A minibinder for Spiribacter HPr kinase/phosphorylase

The target, an HPr kinase/phosphorylase C-terminal domain-containing protein from Spiribacter: MTQIPGTLVSVNGRGILLRGAAGMGKSDTVLMLLRDGHQLIADDAVDVTIAAGQLTGRSPAGTPGLLCLRGPGLFDVTRRFGPEATATSASIDWAVELTRERRPATSQTDWQSVVIAGIRIPQIALSPDRPVAELIQVLEVGTCD

The starting binder, 66 residues long: MSAAELRRRAQALLIEIAFEEPGSPESWARFRQLVRKLVRAPKFPPELLKEIEAFIAWREEQRRKQ

Here is the predicted structure of the unmutated complex.
Amino acid sequence: MTQIPGTLVSVNGRGILLRGAAGMGKSDTVLMLLRDGHQLIADDAVDVTIAAGQLTGRSPAGTPGLLCLRGPGLFDVTRRFGPEATATSASIDWAVELTRERRPATSQTDWQSVVIAGIRIPQIALSPDRPVAELIQVLEVGTCD
Amino acid sequence: MSAAELRRRAQALLIEIAFEEPGSPESWARFRQLVRKLVRAPKFPPELLKEIEAFIAWREEQRRKQ
Repeated sequence: MTQIPGTLVSVNGRGILLRGAAGMGKSDTVLMLLRDGHQLIADDAVDVTIAAGQLTGRSPAGTPGLLCLRGPGLFDVTRRFGPEATATSASIDWAVELTRERRPATSQTDWQSVVIAGIRIPQIALSPDRPVAELIQVLEVGTCD
Repeated sequence: MSAAELRRRAQALLIEIAFEEPGSPESWARFRQLVRKLVRAPKFPPELLKEIEAFIAWREEQRRKQ
């Protein structure tokens, strides 16, 4: 079991690891996803295990759905959004690196990869100036059909 | 055209818009509303593709004014 930095959310049954320095909009992204009915698994740090070749993430120390916000401090997601807004674990399927984007001549989506606990997963770099939460949701459209 | 095909087309257009030059706050507010229509509805909304096309035209007109 390995602990990594980041915030893990679940959108349409898929786990997305949010990475990036403090102040890059991770908490705002989480709040927008929660308002749209998605789930928080872990904020700030994620415990990672591998089962059957799949990465699984959990909240360290078993704290249910605490989210650190700059103003009010710790925020209890289950109290505010209900118990369905948190989950104890989720797969880690892809990642978002929140960073100031270096703008090349083209601004197309630039998929990369990252190795998490020895497993390679897809990653995309996004500027916090873009609609990150909405883009995540659009990328997860059509998980059925 | 199937609902799944329409959804994939709407998805592709919205992804493309999200990676264009940074928009105004109004542009991103409209973008967010369109995304919510796409992701919240249990069935593909019949008029969504036309709404996305209208949004693209609106963004183009805003660029022309600058």

The site centres on a target helix bearing E134, L135, Q137, V138 and L139. The loop residues R130 and P131 lie at one end and V141 and D145 beyond the other, with the strand residues I124 and L126 and the helical R35 and D36 nearby. The binder meets this surface with two helices, the first presenting R7, Q11, I15, A18 and F19, and the second W28, F31, R32, V35, R36, L38 and V39.

All structures and binding effects described here are computed, and none is measured. Each variant is compared with the reference, the best design up to that point, which at first is the starting binder.

V39F/R40V lowers predicted affinity. In the reference's second helix, V39 rests against target Q137, and R40 just reaches target R35 and D36. The variant adds an aromatic ring and removes a charge, but it cannot be placed reliably on the target, so neither swap can be singled out.

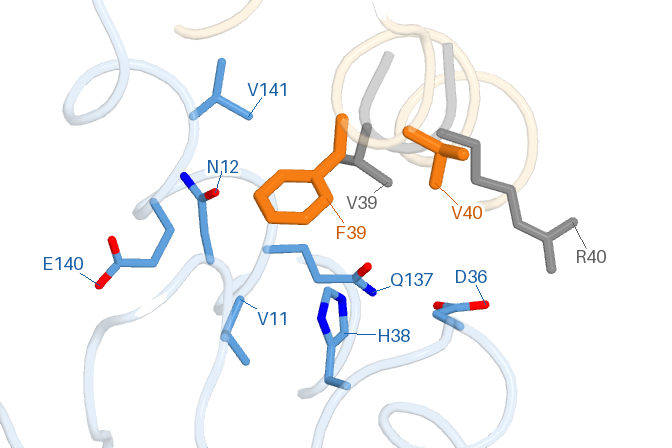
V39F/R40V near target D36, Q137 and V141, with old side chains in gray, new ones in orange and target residues in blue, as in every close-up. Throughout, dashed lines are the polar contacts of just the one model drawn; only those that persist from model to model count as bonds in the text.

R7F/L14K is predicted to bind much more weakly. Binder R7, in the first helix, lies along target V141 and forms a salt bridge with D145, while binder L14 grazes target V138. Phenylalanine cannot form that bridge, and lysine brings charge toward a nonpolar side chain. Either could be costly, though the variant's position is too uncertain to tell.

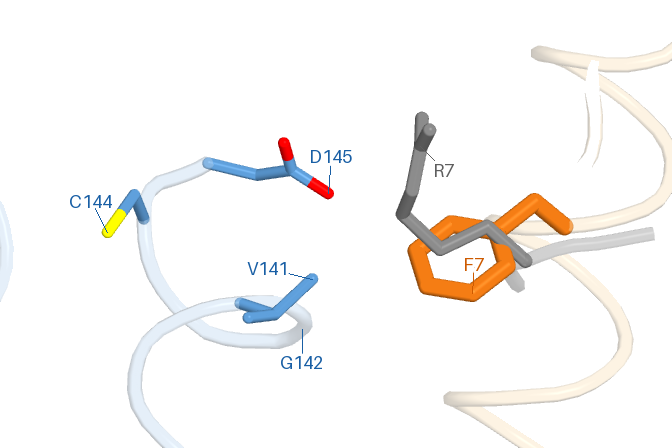
R7F with target V141 and D145.

With L14M/V39Q, predicted affinity falls sharply. Methionine keeps binder position 14 nonpolar but gives up the branch of leucine, and glutamine puts a polar group where valine meets target Q137. No dependable binding geometry emerges to separate these effects.

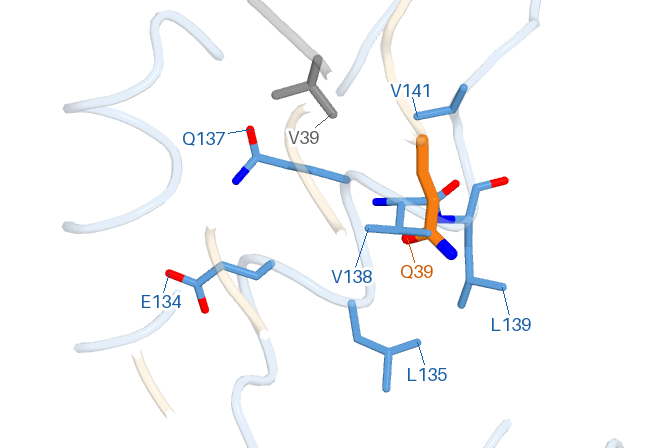
V39Q near target Q137, V138 and V141, with the variant laid onto the earlier design's pose.

V35F underperforms in silico. Binder V35 sits in the second helix against target E134 and V138. The variant has no settled placement, but a reasonable inference is that a ring is too bulky for the space valine fills.

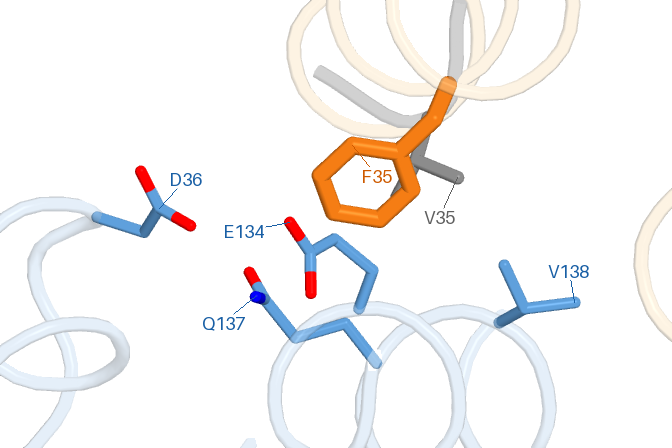
V35F near target E134, Q137 and V138.

For I15Y, predicted affinity falls. Binder I15 touches target V138 and L139, an aliphatic patch that suits a branched hydrocarbon. Tyrosine is longer, flatter and polar at its tip, which may spoil the match, although its own contacts cannot be established.

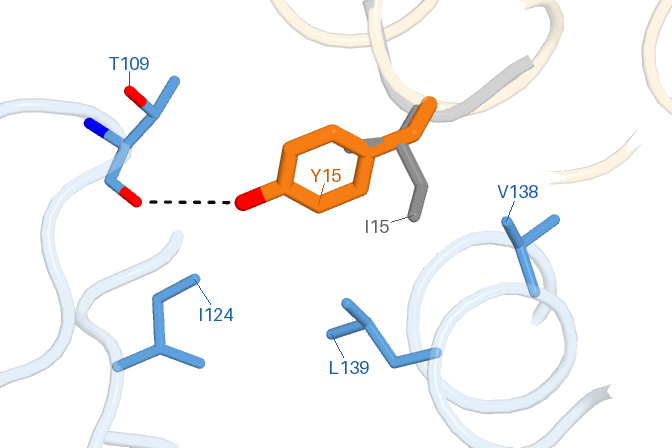
I15Y near target V138 and L139.

L14W underperforms by a wide margin in silico. Binder L14 makes only a glancing contact with target V138, so a larger side chain might seem able to add buried surface. Instead the model loses any clear placement, suggesting that a light contact need not mean spare room.

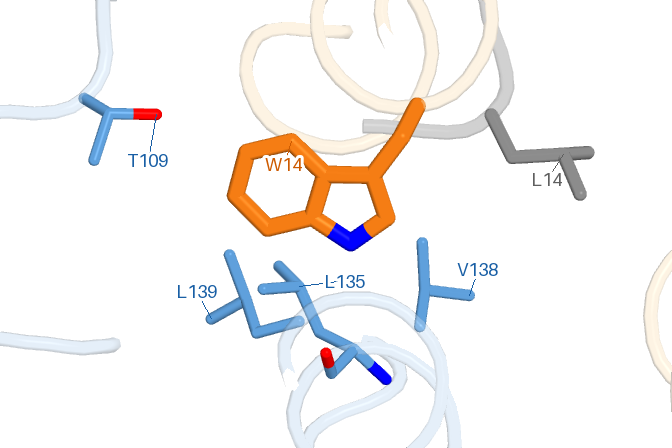
L14W near target L135, V138 and L139, with the variant laid onto the earlier design's pose.

V35Y/R36Q is predicted to bind far more weakly. A ring again replaces the valine facing target E134 and V138. Binder R36 forms a salt bridge with target D36 while lying close to the like charge of target R35, and glutamine would remove both attraction and repulsion. The resulting complex is too uncertain to apportion the loss.

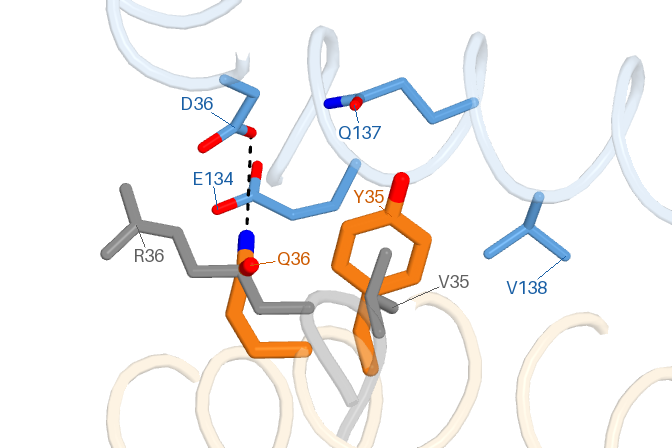
V35Y/R36Q near target D36, E134 and V138.

Predicted affinity falls with L14Y/F19Y. Binder F19, at the end of the first helix, nestles against target T109, I124, L126 and L135, where an added hydroxyl might lack a partner. Position 14, beside target V138, also receives a ring. Without a reliable model of the complex, the share of each swap is unknown.

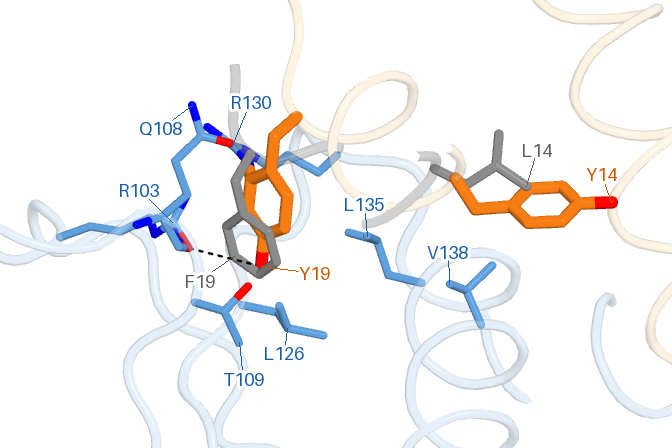
L14Y/F19Y near target T109, L126, L135 and V138.

A4R/Q11K outperforms the reference in silico. In the first helix, binder Q11 touches target V138 and hydrogen-bonds to its backbone. K11 lies along V138, L139 and V141 and bonds to the backbone of the latter two. Lysine plausibly suits this spot because its hydrocarbon stem covers nonpolar residues while its amine reaches carbonyls at the end of the target helix. Binder F19 also gains a backbone hydrogen bond to target R130. A4 only brushes target D145, and R4 finds no lasting partner, so the contacts point toward K11 without isolating it. Both swaps enter the reference.

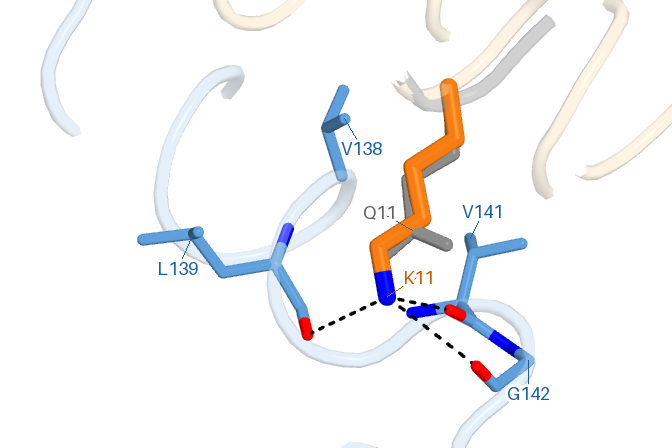
Q11K with target V138, L139 and V141.

R7N/R40F brings a steep fall in predicted affinity. The shorter N7 scarcely reaches target V141, and binder K11 loses its nonpolar contact with that residue too. R40 forms a salt bridge with target D36 in the current reference, whereas F40 merely rests against it. Reduced cover of V141 and the lost charge pair may both contribute.

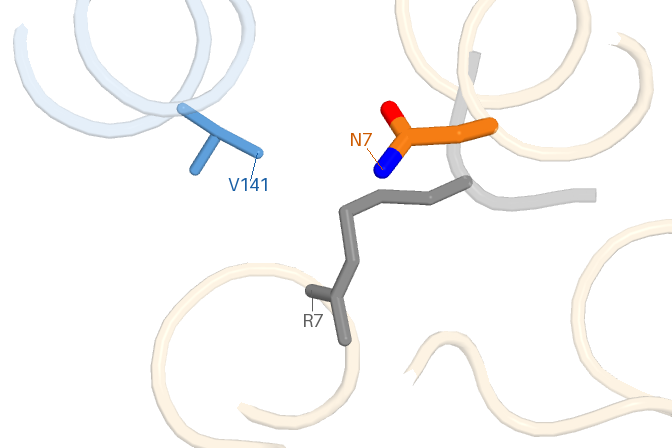
R7N with target V141.

A18E is predicted to bind more weakly. Binder A18, late in the first helix, fits against target P131 and L135. E18 gives up those contacts for a backbone hydrogen bond to target R130. Elsewhere, binder F19 loses target L126 and its own bond to R130, and R7 loses V141, despite new contacts from F19 to target L139 and W28 to target D129 and R130. A long, charged side chain seems poorly suited to this close, nonpolar spot.

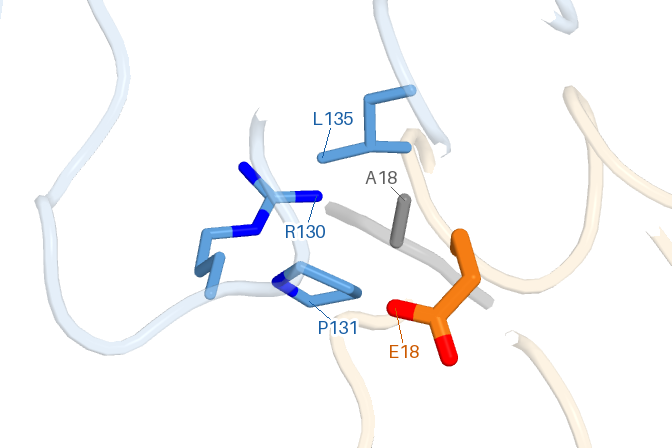
A18E with target R130, P131 and L135.

A18E/F19Q also underperforms in silico. The binder adopts a different pose, with E18 leaving target P131 and L135 to hydrogen-bond with T106 and S107. Q19 keeps no consistent contact, where F19 had engaged target T109, L126, L135 and R130. The new polar bonds apparently do not repay the loss of nonpolar anchoring.

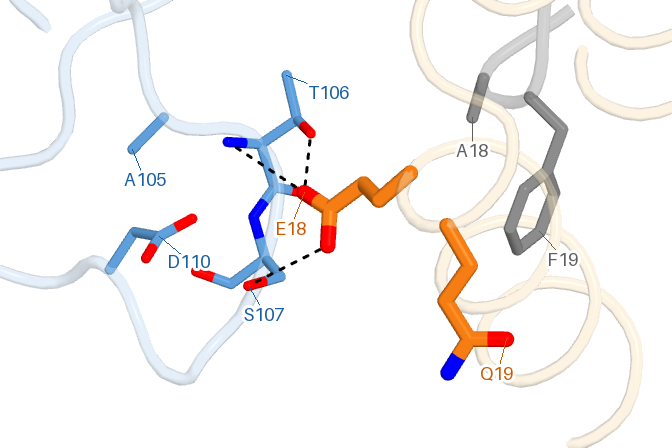
A18E/F19Q near target T106 and S107, with the old binder laid onto the new pose.

With L14F, predicted affinity drops a long way. Leucine and phenylalanine both contact target V138, but the neighbouring binder I15 loses V138 and picks up T109. The ring may disturb the seating of the first helix, although so small a change in contacts does not fully explain the loss.

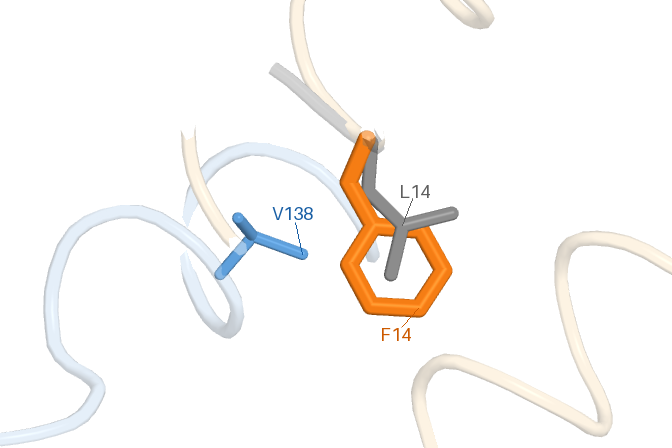
L14F with target V138.

L14S is predicted to bind much more weakly as well. Serine removes most of the hydrocarbon that meets target V138, and the binder no longer has a well-defined position. Since smaller, larger, charged and unbranched replacements all occur in weaker predicted binders, the particular shape of leucine seems to matter, perhaps also for the binder's own fold.

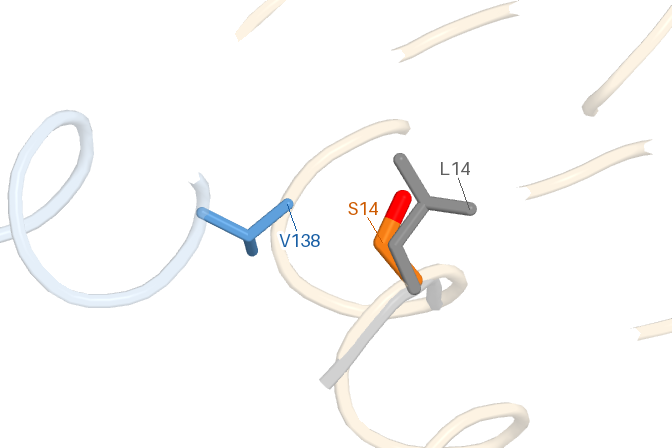
L14S near target V138.

L38F raises predicted affinity. In the second helix, binder L38 touches target V141, while F38 spans both V138 and V141. Here there appears to be room for a ring to cover more nonpolar surface. Binder K11 gives up its nonpolar contact with V141, and R4 gains a hydrogen bond to the backbone of target T143. F38 joins R4 and K11 in the reference.

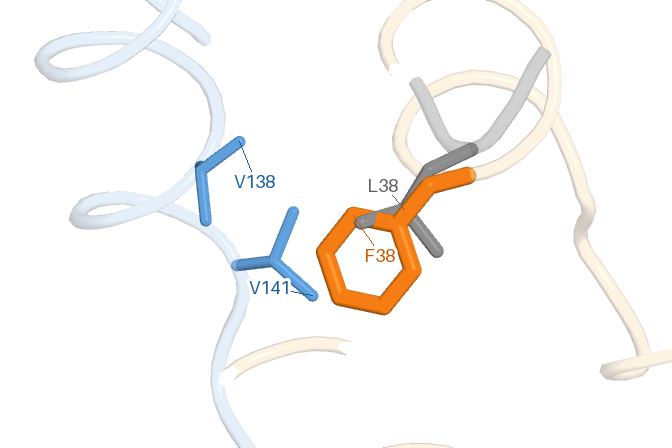
L38F with target V138 and V141.

W28R/K65A is predicted to bind more tightly. Binder W28, early in the second helix, lies against target P131. R28 keeps that contact and adds a salt bridge to target E134, so arginine serves both a nonpolar and an acidic neighbour. Binder I15 gains target Q108 and P22 gains D129, while the R4 bond to T143 and the F19 contact with T109 disappear. Position 65, in the third helix, has no regular target contact before or after. R28 is thus the likelier cause, though untested alone, and both swaps are carried forward.

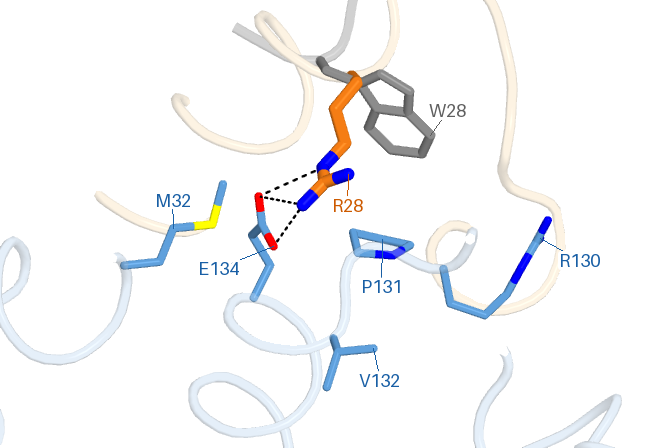
W28R with target P131 and E134.

For R4E/F19W, predicted affinity falls. Binder R4 now touches target D145 and bonds to its backbone, whereas E4 loses this contact and shares the aspartate's charge. W19 retains target Q108, I124, L126, L135 and the backbone bond to R130, and adds a hydrogen bond to T109, but it loses the contacts F19 makes with A105, T106 and S107. Binder I15 and P22 also lose target Q108 and R130, respectively, and binder R32 comes close to the like charge of target R35. Either swap could be responsible.

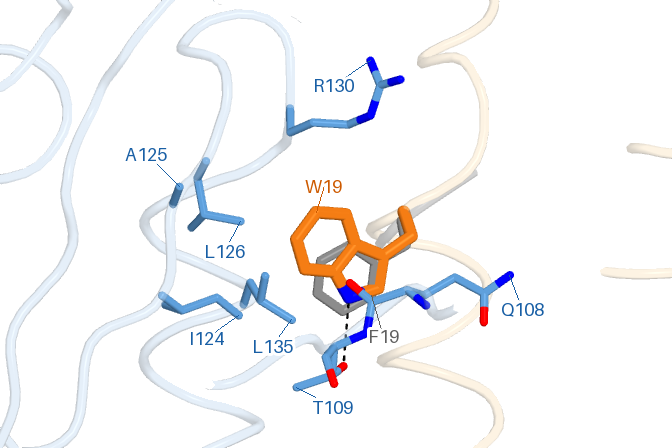
F19W with target Q108, T109, I124, L126 and L135.

A18E/V35A underperforms heavily in silico. This time E18 keeps the contacts with target P131 and L135 and adds a backbone bond to R130, but that leaves a charged side chain against nonpolar surface. A35 still touches target E134 yet no longer reaches V138. Binder I15 loses target Q108 and L135, and F19 loses A105, with new contacts from R8, F31 and V39 evidently failing to compensate. The smaller residue at 35 may add to the cost of glutamate, but it is not tested separately.

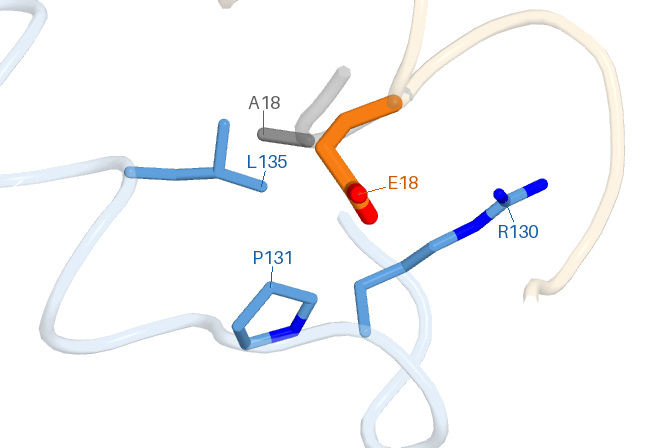
A18E with target R130, P131 and L135.

The best design overall carries A4R/Q11K/W28R/L38F/K65A. It has a confidently modelled interface and is predicted to bind far more tightly than the starting binder.

Its sequence: MSARELRRRAKALLIEIAFEEPGSPESRARFRQLVRKFVRAPKFPPELLKEIEAFIAWREEQRRAQ

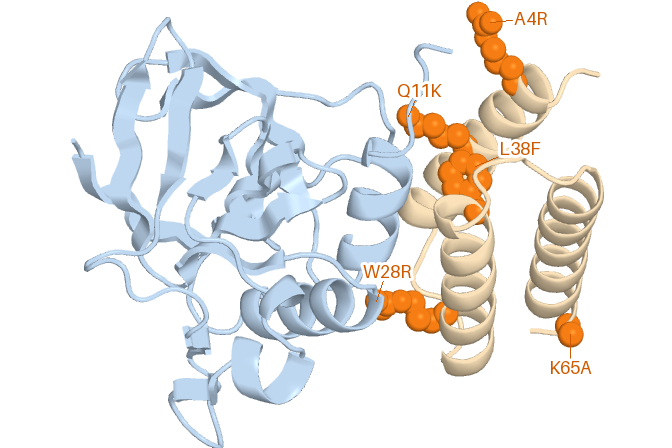
The whole final complex, with the target in pale blue, the binder in pale orange and side chains that differ from the start as orange spheres.

The predictions favor a closely fitted nonpolar centre over target L135, V138, L139 and V141. On the binder, that means leucine at 14, isoleucine at 15, valine at 35 and phenylalanine at 38, with valine retained at 39. A small alanine at 18 suits target P131 and L135, and phenylalanine at 19 reaches I124, L126 and the loop from A105 to Q108.

Around this centre they favor long, positively charged side chains, though the evidence comes from paired swaps and modelled contacts. Binder K11 meets the backbone of target L139 and V141, R4 and R7 meet D145, R28 and R32 meet E134, and R32 and R36 meet D36. The changes to avoid, by these predictions, are replacing L14, putting rings at 15 or 35, placing glutamate at 18, and removing the arginine at 7. Added bulk or an extra hydrogen bond is expected to help only where it leaves the nonpolar fit intact.